A binder at this site on a bacterial HTH hxlR-type domain-containing protein faces mixed chemistry. Aliphatic and aromatic side chains lie among acidic and basic ones, and the neighbouring loops expose polar backbone, so covering nonpolar surface risks stripping water from groups that need a partner.

The target sequence is MPRRTESSKPKSGGPASRRSPCPVACALDLFGDRWTLLVIRDLFLGKTRFKDFCAAPEGIPTNLLSDRLERLSEGGLISRVPLEGGKRFGYELTKKGEALKPVLLAMMEWGLRWEEGTRADLWNRN

The starting design, a helical minibinder of 66 residues, is HLLTEDEVQEFMKRSYDRLGEAEDKVEAFREAEREAKEMAKHLDPSKRKSVRNFVDFVRELVEKSQ

Predicted starting complex, target first:
């Protein structure tokens, strides 16, 4: 049968599409952008819903947030869960996602040391 | 009986809000830590881990903010 389908460009992120076996590179393929670790940060702070992640002060655009949540789910870092008896859904960290805690803390410590004016107290902005 | 997911989320929100308003962040955290310890008696293992992760993460934020 003739092949008439133009190749669609698949999203990267699976083991077969890895650019190298380097664990740093593989980790960056999951969360190596401006937004994804901030979603993880907010999950550690107890946030669970799409609207909660949108409300973060960094202002992630909604289309990017959707893509990042899908990537995190496909990478096994979060799972979608029912809330309020199934009336809503949210997200929770998996065991793999929870293992990112020391990575976030190391990044925060580096930022506090080397980026002037940063602070760890992210509770109230007012 | 066991606490629900909603009750755990309410605890996290309340703790977050108290920390934001407290002048003494360390004491506010210690209160949250004590409350979490009491809650653990009424949590299934998954929720107990979630609460522990929250407390550990907030502890680091408080320590690094001092």
């Amino acid at each position: 049968m003739p092949r008439r389908t133009e190749s669609s460009k698949p999203k990267s992120g699976g083991p077969a599409s890895r650019r190298s076996p380097c664990p740093v590179a593989c980790a960056l393929d999951l969360f190596g952008d401006r937004w994804t670790l901030l979603v993880i940060r907010d999950l550690f702070l107890g946030k669970t819903r799409f609207k909660d992640f949108c409300a973060a002060p960094e202002g992630i655009p909604t289309n990017l947030l959707s893509d990042r949540l899908e990537r995190l789910s496909e990478g096994g870092l979060i799972s979608r869960v029912p809330l309020e008896g199934g009336k809503r859904f949210g997200y929770e960290l998996t065991k793999k996602g929870e293992a990112l805690k020391p990575v976030l803390l190391a990044m925060m410590e580096w930022g506090l040391r080397w980026e002037e004016g940063t602070r760890a107290d992210l509770w109230n902005r007012n | 009986h066991l606490l629900t997911e909603d009750e755990v989320q309410e605890f996290m929100k309340r703790s977050y809000d108290r920390l934001g308003e407290a002048e003494d962040k360390v004491e506010a955290f210690r209160e949250a830590e004590r409350e979490a310890k009491e809650m653990a008696k009424h949590l299934d293992p998954s929720k107990r881990k979630s609460v522990r992760n929250f407390v550990d993460f907030v502890r680091e934020l408080v320590e690094k903010s001092q």

All structures and binding effects here come from computed interfaces, not from measurement. Each trial mutates the best design so far, called the parent, and is compared with it.

Swap in Leu61Val and the binder is predicted to bind about as well as the parent, which is retained. In binder helix 3, valine packs against target Met108 and Trp123 just as leucine does, suggesting that a shorter aliphatic side chain suffices.

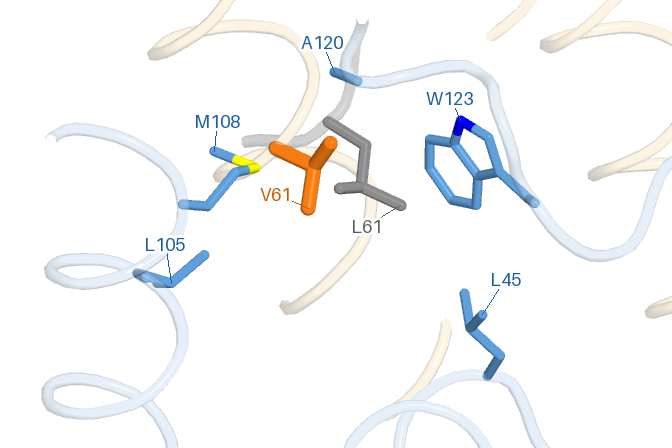
Leu61Val near target Met108 and Trp123, with the old side chain gray, the new one orange and target residues blue. Each close-up shows one of several predicted models, with close polar atoms joined by dashes; the description keeps to bonds found in a majority of the models.

Per the model, Tyr16Arg probably boosts affinity greatly. The helix 1 tyrosine rests against target Leu45 and Trp123, whereas arginine hydrogen bonds to the Leu45 backbone and lies along target Lys47. Satisfying exposed backbone plausibly explains the gain, and this variant becomes the parent.

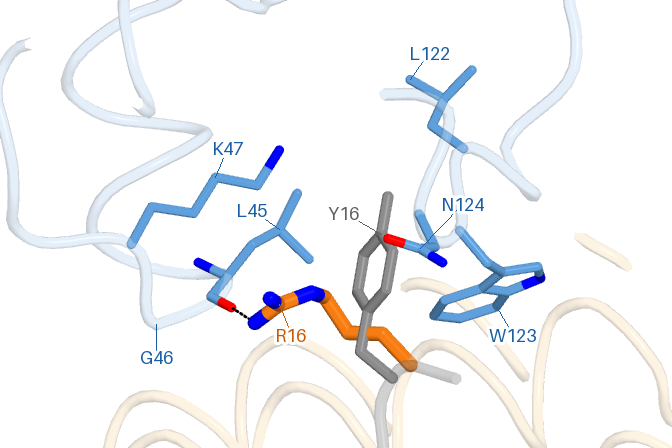
Tyr16Arg with target Leu45, Lys47 and Trp123.

Together, Leu19His, Val58Lys and Leu61Gln are expected to lower affinity sharply. All three original side chains contact target Trp123, and the variant cannot be placed reliably. Making this nonpolar cluster polar is a likely cause, though no single mutation can be blamed.

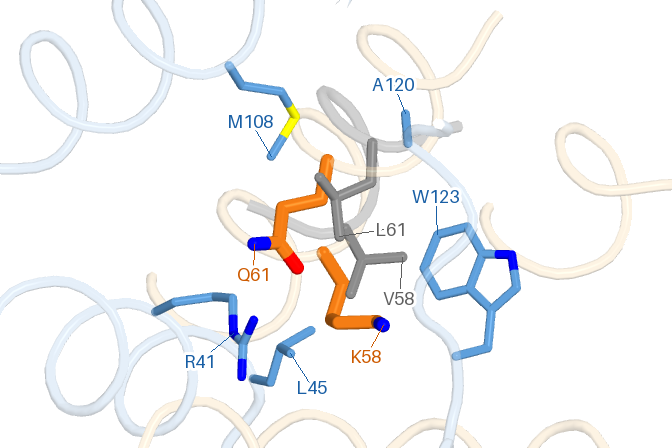
Leu61Gln and Val58Lys, laid onto the parent's pose, near target Met108 and Trp123.

Swap in Phe57Trp and the result is a much weaker predicted binder. The helix 3 phenylalanine sits among target Arg41, Phe44, Leu45, Lys101, Leu104 and Leu105. Tryptophan reaches target Met108 but loses Arg41, so the larger ring may fit this pocket poorly.

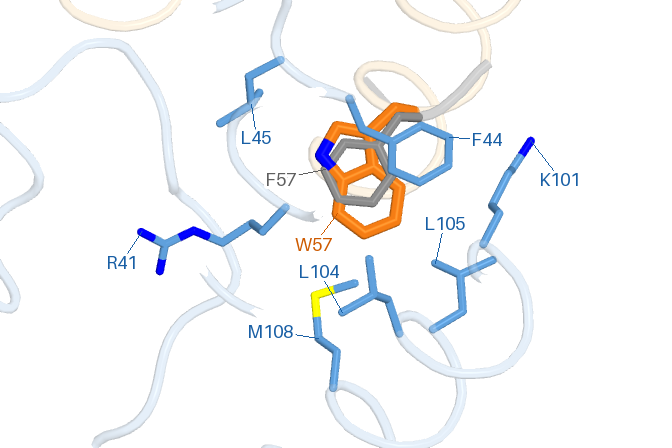
Phe57Trp among target Arg41, Phe44, Leu45 and Met108.

Per the model, Asp6Glu with Leu19Val probably lowers affinity. In helix 1, Asp6 forms a salt bridge with target Arg88 despite lying near target Glu84, while glutamate finds no lasting partner. Val19 still meets target Trp123. Either the lost bridge or the smaller side chain could be responsible.

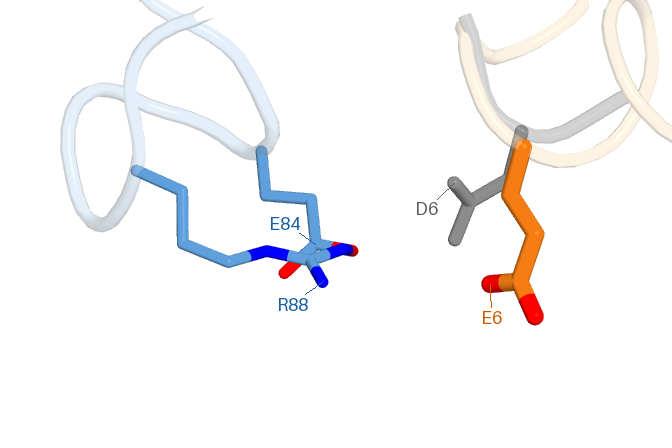
Asp6Glu beside target Glu84 and Arg88.

Asp6Arg and Phe57Ile in the binder are expected to reduce affinity greatly. The bridge to target Arg88 disappears, and isoleucine no longer reaches target Arg41, Leu45 or Leu104. The binder shifts, and its Asn53 loses a hydrogen bond to target Glu98. Charge reversal and an underfilled pocket may both contribute.

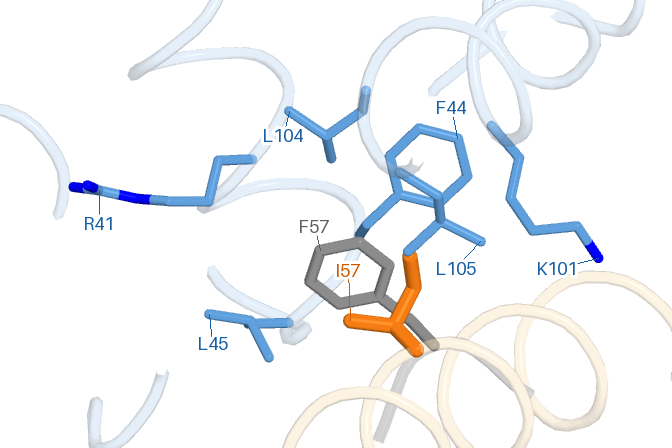
Phe57Ile among target Phe44, Lys101 and Leu105.

Introduce Gln9Leu and Gly20Phe, and predicted binding ends up weaker. Leucine cannot reproduce the hydrogen bond from Gln9 in helix 1 to the backbone of target Gly46. Phe20 adds packing against target Trp123 and Arg125, which apparently fails to compensate or carries its own cost.

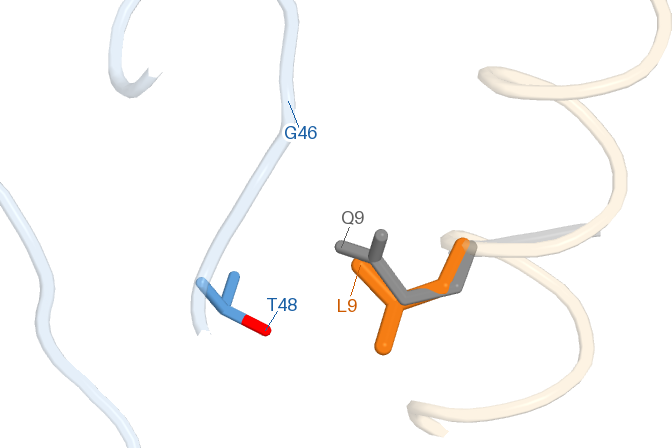
Gln9Leu beside target Gly46 and Thr48.

According to the model, Lys25Trp with Phe57Leu probably lowers affinity severely. In the parent, Lys25 of helix 2 only grazes target Trp123, whereas Phe57 fills the pocket. No dependable binding geometry emerges for the variant; loss of the ring is the likelier cause, but is not isolated.

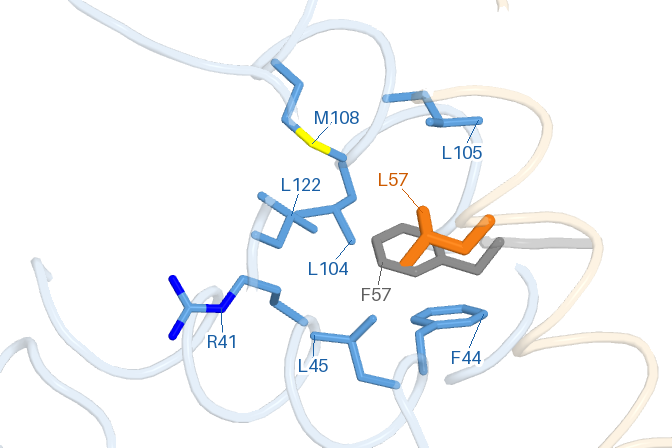
Phe57Leu with target Phe44, Leu45 and Leu105.

Leu19Met, Phe57Val and Lys64Tyr are expected to weaken binding greatly. The parent's Lys64, in helix 3, lies across target Leu105, Met108 and Leu112 and pairs with Glu109. Tyrosine lacks that charge, valine offers the pocket less bulk, and methionine alters a partner of target Trp123. The variant's placement is too uncertain to assign new contacts.

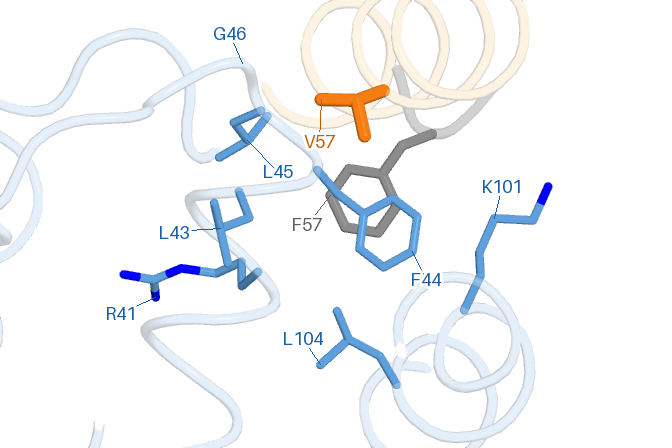
Phe57Val, laid onto the parent's pose, near target Phe44, Leu45 and Leu104.

Swap in Met12Phe and Lys25Ile and the design becomes a stronger predicted binder, and the new parent. Phe12 in helix 1 covers target Gly46, as methionine does, while position 25 trades a glancing contact with target Trp123 for one with Asp121. Elsewhere, binder Arg16, Glu21 and Ser65 gain contacts with target Trp123, Arg125 and Asp121, respectively. A flat ring may suit the exposed glycine, although neither mutation is tested alone.

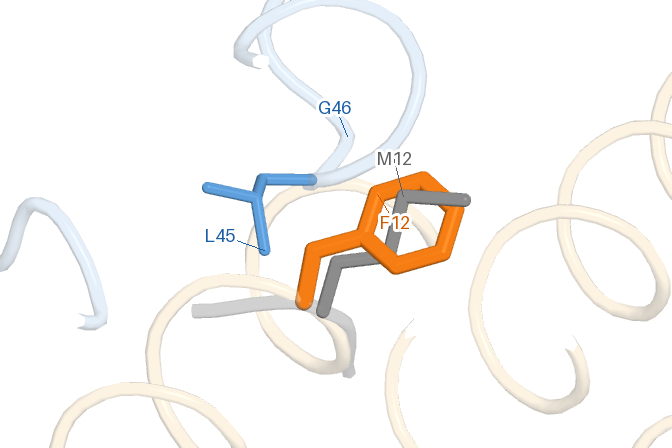
Met12Phe beside target Leu45 and Gly46.

Per the model, Leu19Ile with Lys49Arg probably reduces affinity. Ile19 still contacts target Trp123, and Arg49 in helix 3 keeps the salt bridge to target Glu98 while adding one to Glu92. However, binder Val58, Lys64 and Ser65 lose packing against target Trp123, Leu112 and Asp121, respectively, which may outweigh the extra charge pair.

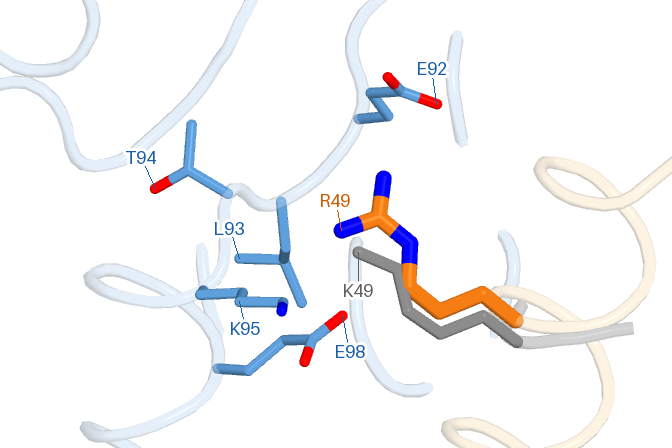
Lys49Arg with target Glu92 and Glu98.

Glu5Tyr, Ile25Lys and Ser50Arg are expected to raise affinity, and all are carried forward. Where Glu5 in helix 1 meets only target Leu83, tyrosine also packs against Thr48 and Arg88, hydrogen bonds to Thr48 and makes a backbone hydrogen bond with Glu84. In helix 3, Arg50 replaces an unengaged serine and forms a salt bridge with target Glu92, while binder Lys47 gains one with target Glu84. The restored Lys25 stays peripheral, so positions 5 and 50 are the more plausible contributors, in unknown proportion.

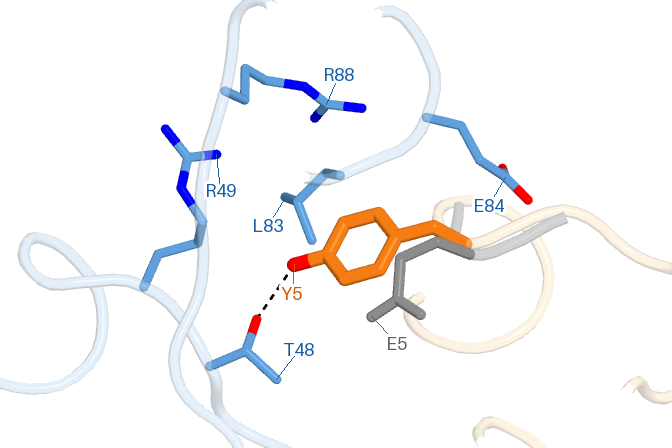
Glu5Tyr among target Thr48, Leu83, Glu84 and Arg88.

Swap in Arg16Phe and predicted binding weakens. The ring packs against target Leu45, Leu122 and Trp123 but forfeits arginine's hydrogen bonds to the backbone of target Leu45 and Asn124. Taken with the starting tyrosine, this suggests that backbone hydrogen bonding is worth more here than aromatic packing.

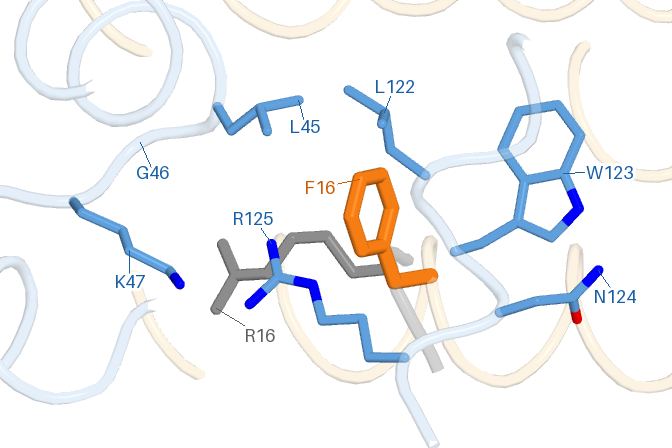
Arg16Phe with target Leu45, Trp123 and Asn124.

Per the model, Tyr5Phe with Asp17Pro probably causes a large drop in affinity. Lacking the hydroxyl, Phe5 loses the tyrosine's contacts and rests on target Gly46. The binder shifts, separating its Asp6 from target Arg88 and its Gln9 and Phe12 from Gly46. Asp17 only brushes target Arg125, but proline, which has no stable contact, could distort helix 1, so the hydroxyl's share is unresolved.

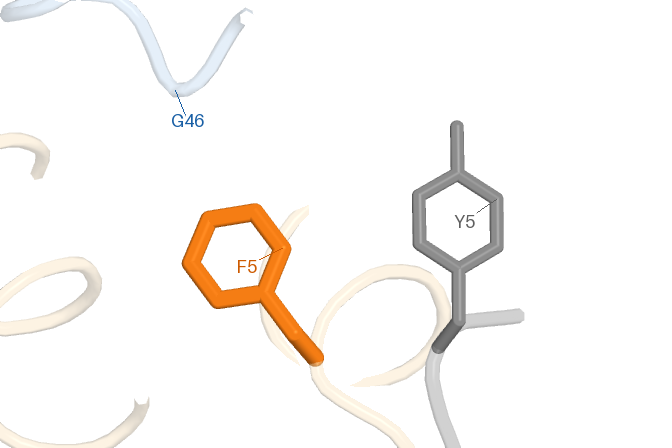
Tyr5Phe near target Gly46, with the parent laid onto the new pose.

Leu19Met, Gly20Gln and Lys49Ala are expected to lower affinity greatly. Met19 and Gln20 both lie against target Trp123, but alanine gives up the salt bridge and packing with target Glu98, and binder Tyr5 loses contact with target Arg88. The missing charge is a plausible cause, although the helix 1 mutations may also cost.

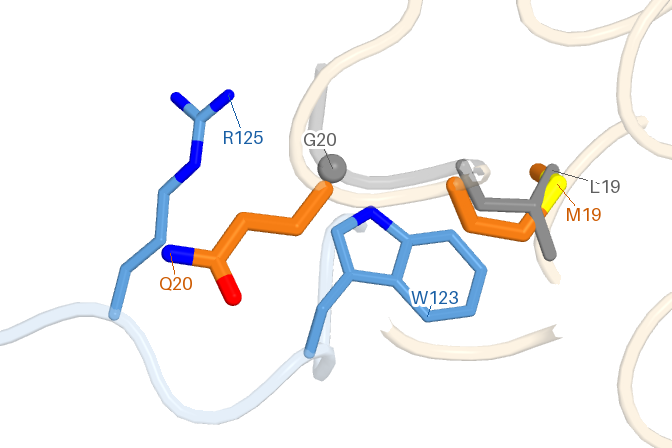
Gly20Gln and Leu19Met beside target Trp123 and Arg125.

Introduce Gln9Tyr, Phe12Tyr and Leu61Trp, and the binder ends up far weaker in the prediction, with no trustworthy bound arrangement. In the parent, Gln9 and Phe12 engage target Gly46, and Leu61 meets target Met108 and Trp123. Each replacement is larger, so crowding is possible, but no contacts are available to confirm it.

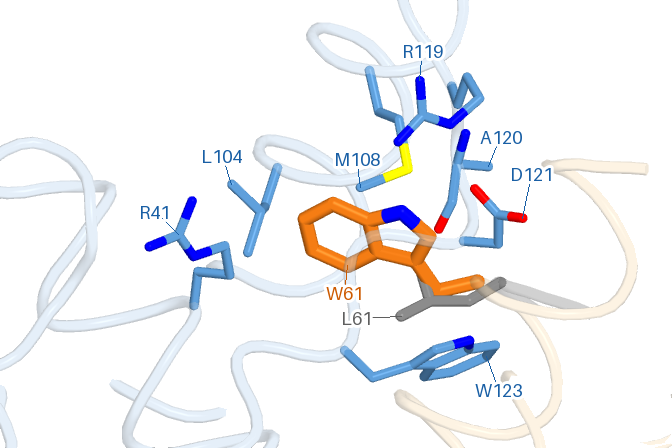
Leu61Trp, laid onto the parent's pose, near target Met108 and Trp123.

Per the model, Lys13Gln probably makes little difference to affinity, and the parent stands. This helix 1 position exchanges a marginal contact with target Arg125 for one with Asn126, consistent with a minor role at the rim.

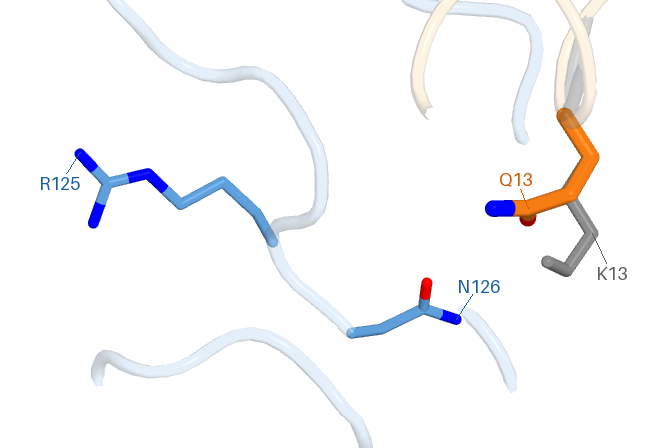
Lys13Gln near target Arg125 and Asn126.

Lys49Arg alone is expected to leave affinity essentially intact and is not adopted. Arginine preserves the salt bridge to target Glu98 and adds a hydrogen bond to the backbone of target Leu93. Either cation seems adequate, which points to Leu19Ile as the liability in the earlier pairing, although that trial has a different parent.

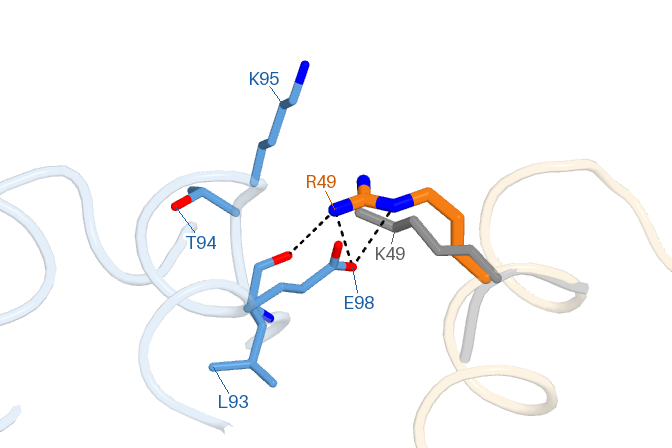
Lys49Arg with target Leu93 and Glu98.

The best design carries Glu5Tyr, Met12Phe, Tyr16Arg and Ser50Arg. Its interface is modelled with confidence, and it is predicted to bind far more strongly than the start.

Its sequence is HLLTYDEVQEFFKRSRDRLGEAEDKVEAFREAEREAKEMAKHLDPSKRKRVRNFVDFVRELVEKSQ

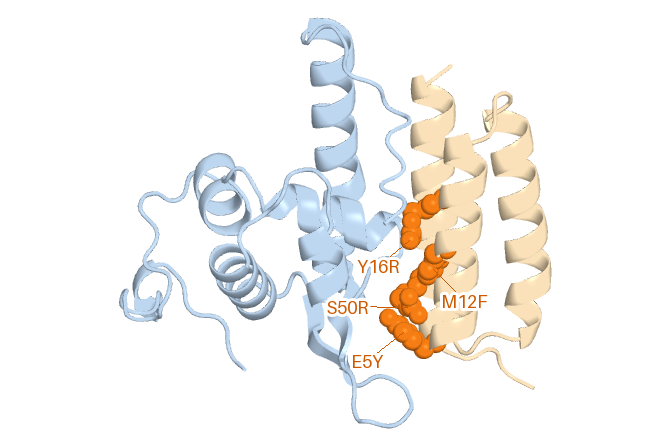
The final complex, with the target pale blue, the binder pale orange and side chains that differ from the start as orange spheres.

The predictions favor a nonpolar core built on binder Phe57, seated in the target pocket around Phe44, Leu45 and Leu105, with aliphatic residues at binder positions 19, 58, 61 and 62 against target Trp123. Leucine appears preferable at 19, while leucine or valine serves at 61. Along helix 1, they favor Arg16 and Gln9 as hydrogen bond donors to target backbone, Phe12 over target Gly46, Tyr5 at target Thr48 and Asp6 opposite target Arg88. In helix 3, cations at 49 and 50 complement target Glu98 and Glu92. The preferences for Arg16 and Phe57 are supported by single mutations, whereas most others are inferred from combined mutations or contacts. The predictions argue against resizing Phe57, placing an aromatic ring at 16, making the cluster around target Trp123 polar, removing peripheral salt bridges, enlarging Gly20 or putting proline within helix 1.